The target was an antibiotic biosynthesis monooxygenase from Myxococcia, possibly a single domain of the full protein. The site was a largely nonpolar surface where helices and loops meet a strand near the C-terminus, and the binder was a 114-residue nanobody.

Target sequence: MPDSRVRVVARFAVKPEFIDAFIEAARRTMVEPTLGEPGCIEYDLCQDQAEPGRFAMIETWESADALAVHLAQESLQQAVGALMHMAAEPPTVQRLASISSAD

Starting nanobody: QVQLVESGGGLVQVGGSLRLSCVVSGSAEFYDSVGWYRQAPGKRREMVADINAFGWPKYAGSVKGRFTISRDNAKKTSYLQMNNVKPEDTGVYYCRLEEDEDYWGQGTQVTVSS

The predicted pose of the binder on its target:
């Protein structure tokens, strides 16, 4: 069977004065709700060890459909919108296929 | 197969308003940037507006303050609200979706008349 899993890296650059607020709000409004979604395998908010204002959400989804349902959530869109005043740069997203675990 | 279908084009008076829609269907996840481009006769296709997955818009300077791009991820749809249109807004408007590769619609004609 082909691997249907989808990997995502979403990146955030956060203004220095908002780092702690961002962590708390992102955990509460993005991480906790997403971990309960059907098809969410991994959803981990990570901080760059050298640049503390830079973050990545490391995600694994069971399928492209599961990711599409996640992205369609109004609550996610509202949560991201509410965090945008903390952002130093527009957030980015990258969809990835695993090369090393494709078996 | 990914398909992009634009609608809402037509004739509009100078100073008027028009709303374009782009519906994405097929196997696209609709998680990356979607945008609108336009091409007038004899000119290159130019970016009009773009909006990323997080709702951050970008606009060409010539339309900023007059046009508004939005997206509805649940419907896999992007909208372009065109207000206070000018003759130079005349052209074919194309929807673009950036995912694993670039996808384009067939275009919808907008004609601004005085």
């Amino acid at each position: 069977m082909p691997d249907s899993r989808v990997r995502v890296v979403a990146r955030f650059a956060v203004k220095p004065e908002f780092i702690d607020a961002f962590i708390e709000a992102a955990r509460r409004t993005m991480v906790e709700p997403t971990l309960g979604e059907p098809g969410c395998i991994e959803y981990d908010l990570c901080q760059d060890q050298a640049e503390p204002g830079r973050f990545a959400m490391i995600e694994t989804w069971e399928s492209a459909d599961a990711l599409a349902v996640h992205l369609a959530q109004e609550s996610l869109q509202q949560a991201v919108g509410a965090l945008m005043h903390m952002a130093a740069e527009p957030p980015t997203v990258q969809r990835l296929a695993s090369i090393s675990s494709a078996d | 197969q990914v398909q992009l279908v634009e609608s809402g084009g037509g004739l509009v008076q100078v100073g008027g308003s028009l709303r374009l829609s782009c519906v994405v269907s097929g196997s696209a996840e609709f998680y990356d940037s979607v945008g609108w481009y336009r091409q007038a006769p004899g000119k290159r296709r130019e970016m009009v507006a773009d909006i990323n997955a997080f709702g951050w818009p970008k606009y060409a300077g010539s339309v900023k303050g007059r046009f508004t791009i939005s997206r509805d991820n649940a419907k896999k749809t992007s909208y372009l609200q065109m207000n206070n249109v000018k003759p130079e807004d005349t052209g074919v408007y194309y929807c673009r979706l950036e995912e694993d590769e670039d996808y384009w619609g067939q275009g919808t004609q907008v004609t601004v008349s005085s």

All structures and binding effects described here were computed, and none was measured. Residues are numbered sequentially along each chain, without an antibody numbering scheme. Each round made one nanobody substitution in the best design so far and was judged against that design.

## Round 1

The CDR2 substitution p.Phe54Leu gave a better predicted binder and was kept. The starting design had no reliable pose, whereas Leu54 settled against the target's Phe12, Val80, Pro91 and Val93. A flexible aliphatic side chain probably fitted this hydrophobic patch more easily than a rigid ring.

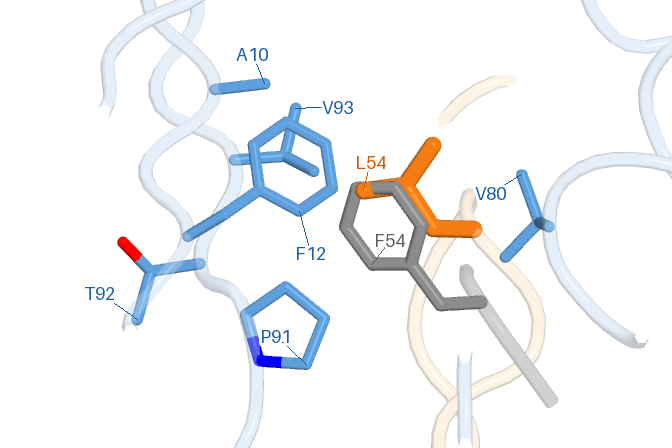
p.Phe54Leu near target Phe12, Val80, Pro91 and Val93, with the old side chain gray, the new one orange and target residues blue. These views use one predicted model apiece and draw its polar contacts as dashes; a bond that most other predictions lack is treated as absent in the text.

## Round 2

With p.Leu54Ile, the score was essentially unchanged, and leucine stayed. Isoleucine reached the same four target residues, although the binder's Glu29 left target Ala68. The patch seemed indifferent to where the side chain branched.

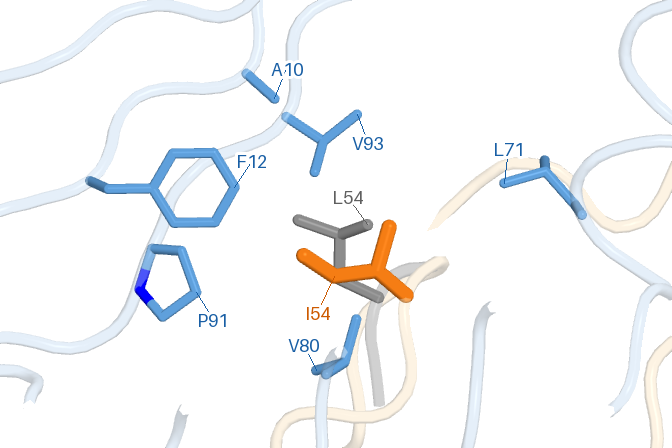
p.Leu54Ile near target Phe12, Leu71, Val80, Pro91 and Val93.

## Round 3

Also in CDR2, p.Gly55Asp was inferior by the score and was dropped. Gly55 had only grazed target Met84, yet with aspartate the pose became uncertain. A charge may have been unwelcome beside methionine, or the loop may have needed glycine's backbone freedom.

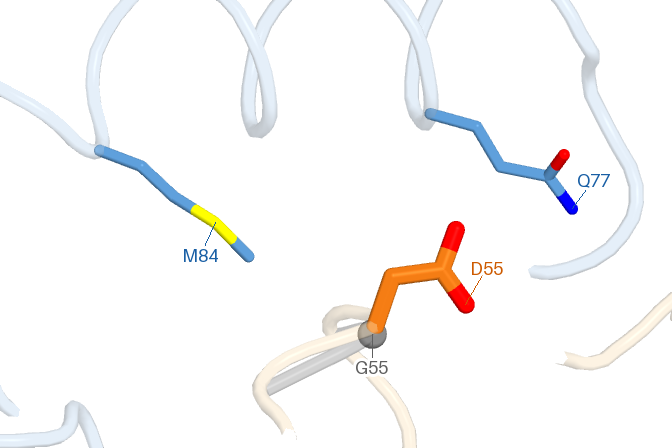
p.Gly55Asp near target Gln77 and Met84.

## Round 4

In CDR1, p.Tyr31Phe was superior by the score and was carried forward. Tyr31 had rested on target Ala64, Leu67 and Arg95, but Phe31 made no lasting contact. Instead, neighboring Phe30 gained target Leu67, Ala68 and Leu71. The benefit probably came from this rearrangement, which laid a nonpolar ring along the helix. It apparently outweighed the loss of binder Glu29 from target Ala68, Leu54 from target Phe12, and Asn73's hydrogen bond to the target Leu71 backbone.

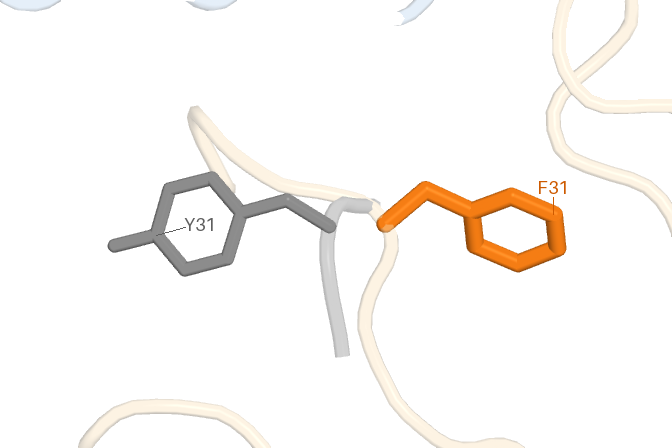
p.Tyr31Phe, with the old binder overlaid on the new pose and no target residue near enough to draw.

## Round 5

The substitution p.Leu54Trp made a far poorer predicted binder and was discarded. Leucine had been lying against target Val80, Pro91, Thr92 and Val93, while tryptophan left no dependable pose. Like the original phenylalanine, it was probably too bulky for this spot.

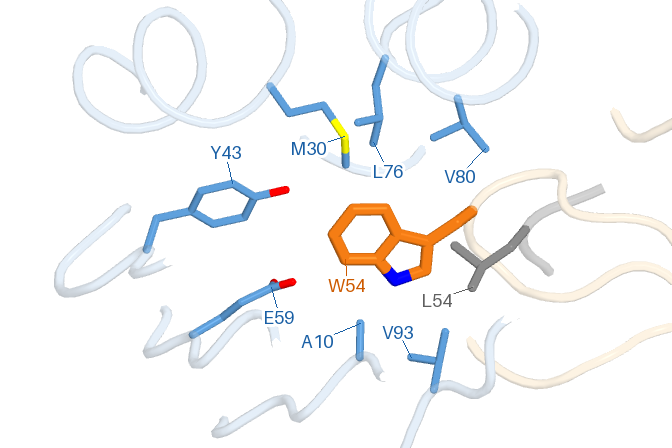
p.Leu54Trp near target Ala10, Met30, Tyr43, Leu76, Val80 and Val93.

## Round 6

Back in CDR1, p.Phe30Glu was far inferior by the score, so phenylalanine remained. The ring had covered target Ala64, Leu67, Ala68, Leu71 and Arg95, whereas glutamate merely brushed Arg95. The binder's Leu54 and Trp56 also lost target Thr92 and Glu89, respectively. A carboxylate was presumably a poor replacement on so nonpolar a helix face.

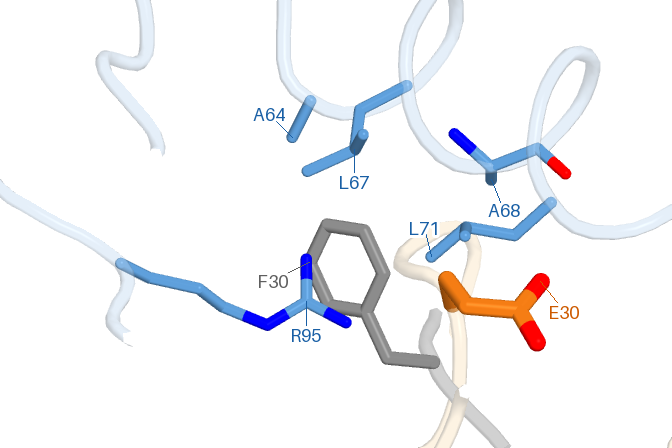
p.Phe30Glu near target Ala64, Leu67, Ala68, Leu71 and Arg95.

## Round 7

The CDR1 substitution p.Asp32Leu produced a poorer predicted binder and was not retained. Asp32 had formed a salt bridge with target Arg95, which leucine hardly reached. The pose shifted, and binder Phe30 came off target Leu67 and Leu71. The charge pair may therefore have helped hold CDR1 in position.

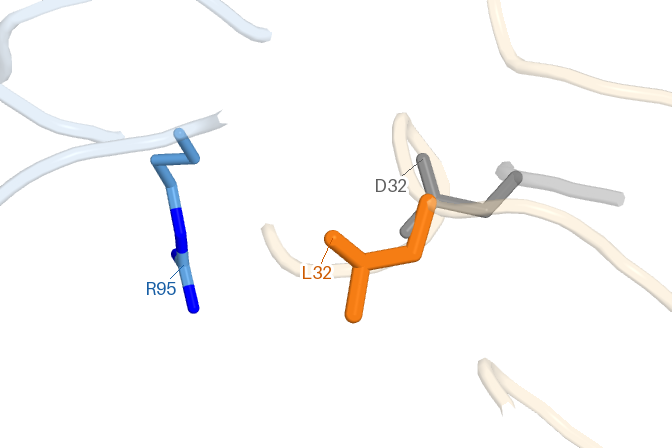
p.Asp32Leu near target Arg95.

## Round 8

By the score, p.Leu54Val was about level with the best design so far, which stayed in place. Of leucine's target partners Val80, Pro91, Thr92 and Val93, the shorter valine kept only Pro91. The contacts did not explain why this cost so little, but the position evidently tolerated a smaller aliphatic group.

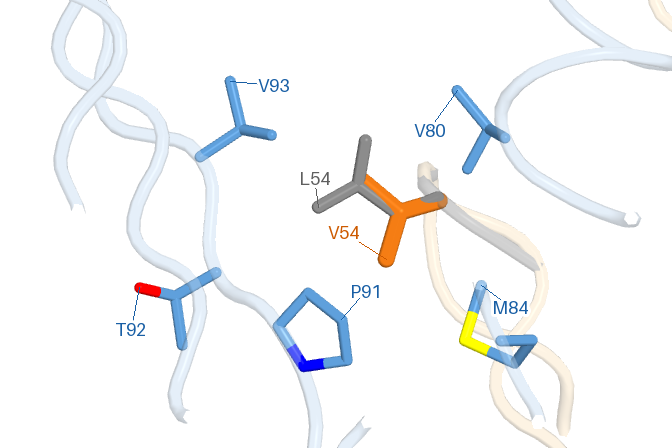
p.Leu54Val near target Val80, Met84, Pro91, Thr92 and Val93.

## Round 9

In CDR2, p.Trp56Ile yielded a poorer predicted binder and was set aside. Tryptophan had spanned target Met84, Ala87, Glu89, Pro90 and Pro91, and isoleucine gave up Ala87 and Glu89. Binder Phe30 also slipped off target Ala68 and Leu71. A broad ring probably suited this proline-containing loop, since flat aromatic faces stack well on prolines.

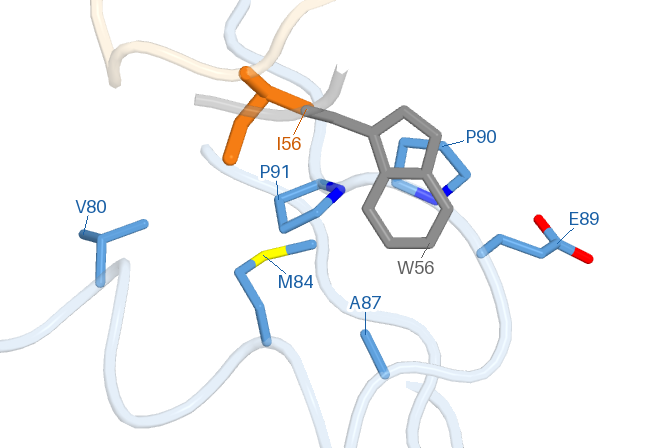
p.Trp56Ile near target Met84, Ala87, Glu89, Pro90 and Pro91.

## Round 10

The CDR3 substitution p.Glu101Gly gave a better predicted binder and was adopted. Neither residue touched the target consistently, so contacts offered no explanation. Added loop flexibility, or one less charge in an acidic stretch of CDR3, may have helped.

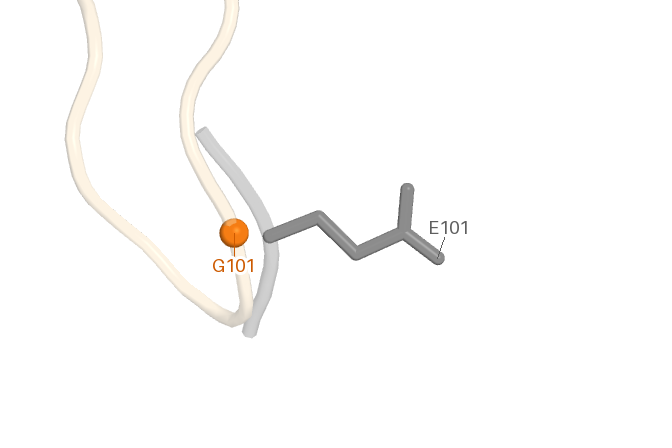
p.Glu101Gly, with no target residue near enough to draw.

## Round 11

A charge reversal in CDR2, p.Lys58Glu, was far inferior by the score and was rejected. Lys58 had no stable target contact, and glutamate only skimmed target Pro90. That hardly accounted for so large a drop, though longer-range repulsion from target Glu89 was a possibility.

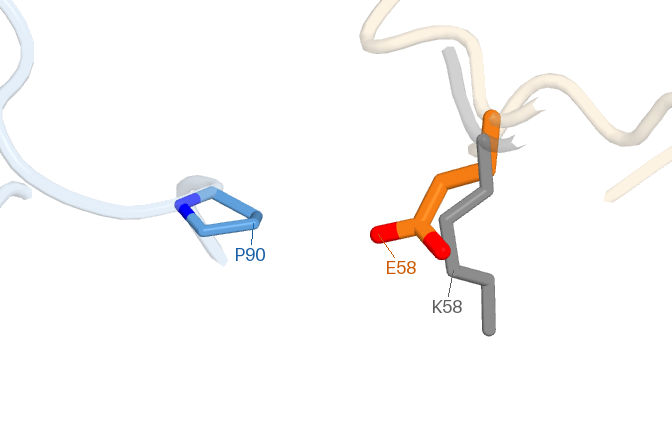
p.Lys58Glu near target Pro90.

## Round 12

In CDR1, p.Glu29Asp made a much poorer predicted binder, and glutamate was retained. Glu29 had leaned on target Ala64, close to the like-charged Asp65. Aspartate instead formed a salt bridge with target Arg95. Binder Phe30 lost target Ala64, Leu67 and Ala68, while Phe31 gained target Val8, Leu67 and Leu71. The new charge pair apparently could not pay for displacing Phe30.

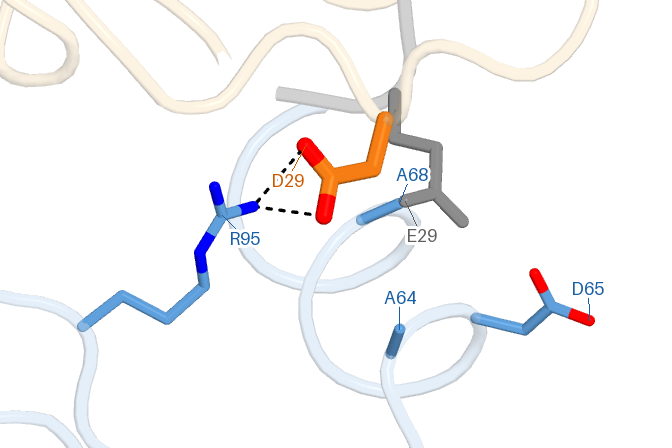
p.Glu29Asp near target Ala64, Asp65, Ala68 and Arg95.

## Round 13

By the score, p.Ala53Val in CDR2 was greatly inferior, and it was dropped. Alanine had no persistent target contact, while valine pressed against target Leu71 and Val93. However, binder Leu54 lost target Thr92, and Trp56 lost target Glu89. The extra bulk may have wedged the loop out of its seat.

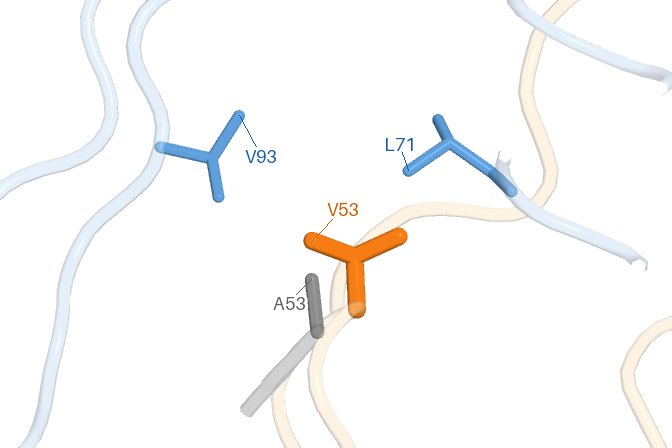
p.Ala53Val near target Leu71 and Val93.

## Round 14

The CDR3 substitution p.Glu99Asp gave a far poorer predicted binder and was not kept. Glu99 had just grazed target Arg95, and aspartate made a salt bridge with it. Meanwhile, binder Phe30 left target Ala68 and Leu71 and gained Val6, and Leu54 left target Thr92. As in round 12, a new bridge to this arginine seemed to come at the expense of helix packing.

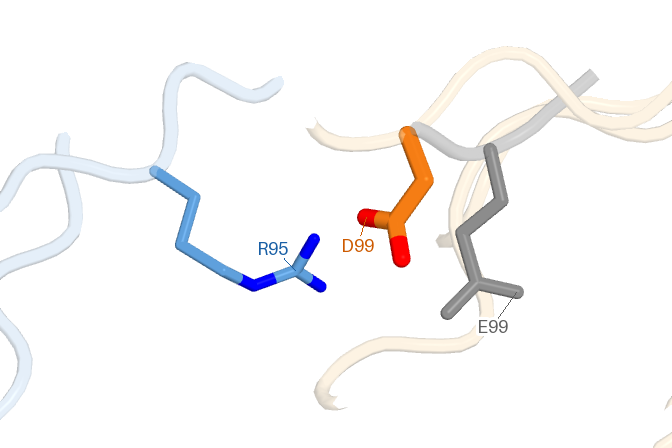
p.Glu99Asp near target Arg95.

## Round 15

Tried again with Gly101 present, p.Phe30Glu was far inferior by the score and was discarded. Glutamate lay against target Arg95 but abandoned Ala64, Leu67, Ala68 and Leu71. Binder Asn73 picked up target Leu71 and Ala72, which evidently did not make up for the missing ring.

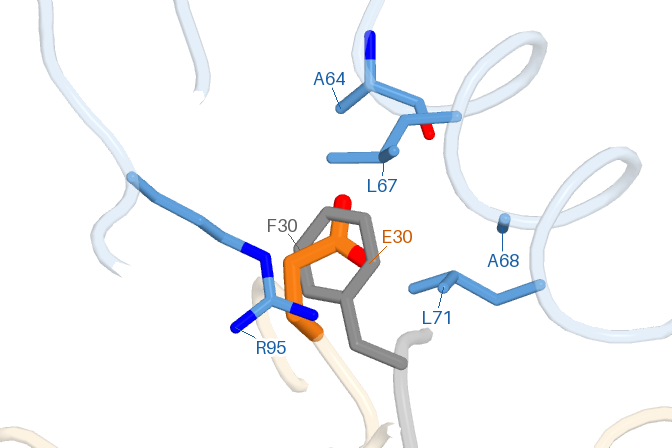
p.Phe30Glu near target Ala64, Leu67, Ala68, Leu71 and Arg95.

## Round 16

With p.Phe30Trp, the design was a much poorer predicted binder, so Phe30 stayed. Of phenylalanine's target partners, tryptophan kept only a faint touch on Leu71, and binder Leu54 and Trp56 again lost target Thr92 and Glu89. Aromatic character alone was insufficient, and the larger ring probably did not fit.

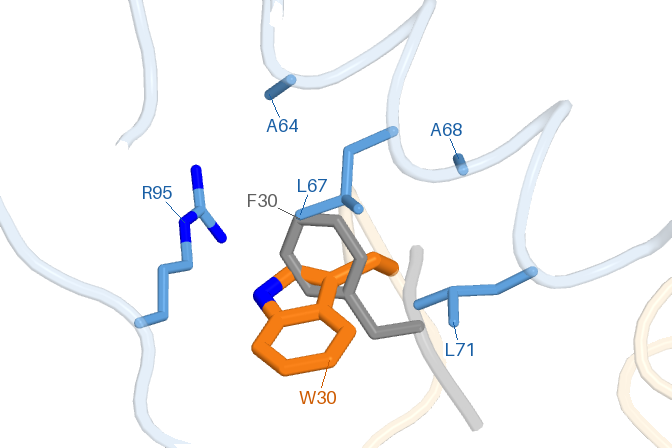
p.Phe30Trp near target Ala64, Leu67, Ala68, Leu71 and Arg95.

## The resulting design

The best design overall came from round 10 and carried p.Tyr31Phe/p.Phe54Leu/p.Glu101Gly. It was far superior to the start by the score, although its modelled interface was only moderately confident.

Final nanobody: QVQLVESGGGLVQVGGSLRLSCVVSGSAEFFDSVGWYRQAPGKRREMVADINALGWPKYAGSVKGRFTISRDNAKKTSYLQMNNVKPEDTGVYYCRLEEDGDYWGQGTQVTVSS

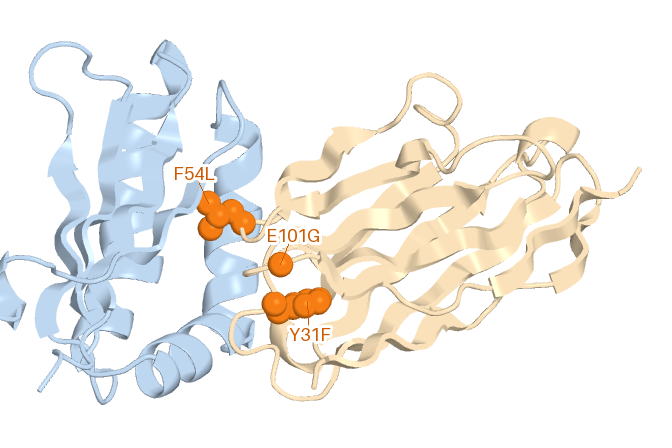
The final complex, with the target pale blue, the binder pale orange and side chains that differ from the start as orange spheres.

## What this target wants

The predictions favored three nonpolar anchors on the binder: phenylalanine at 30 for the target's Ala64–Leu71 helix face, an aliphatic residue at 54 for the patch around target Val80 and Pro91, and tryptophan at 56 for target Met84 through Pro91. Binder Asp32 supplied the salt bridge to target Arg95. Hydrogen bonds from binder Asn52 to the target Pro91 backbone, and from the backbones of framework Arg71 and Asn73 to target Gln77, completed the modelled interface, though those positions were never varied.

Around these anchors, the predictions favored Glu29, Phe31, Ala53, Gly55, Lys58, Glu99 and Gly101 in the binder. They disfavored aromatics at 54, glutamate or tryptophan at 30, more bulk at 53, acids at 55 or 58, and additional salt bridges to target Arg95 that displaced binder Phe30.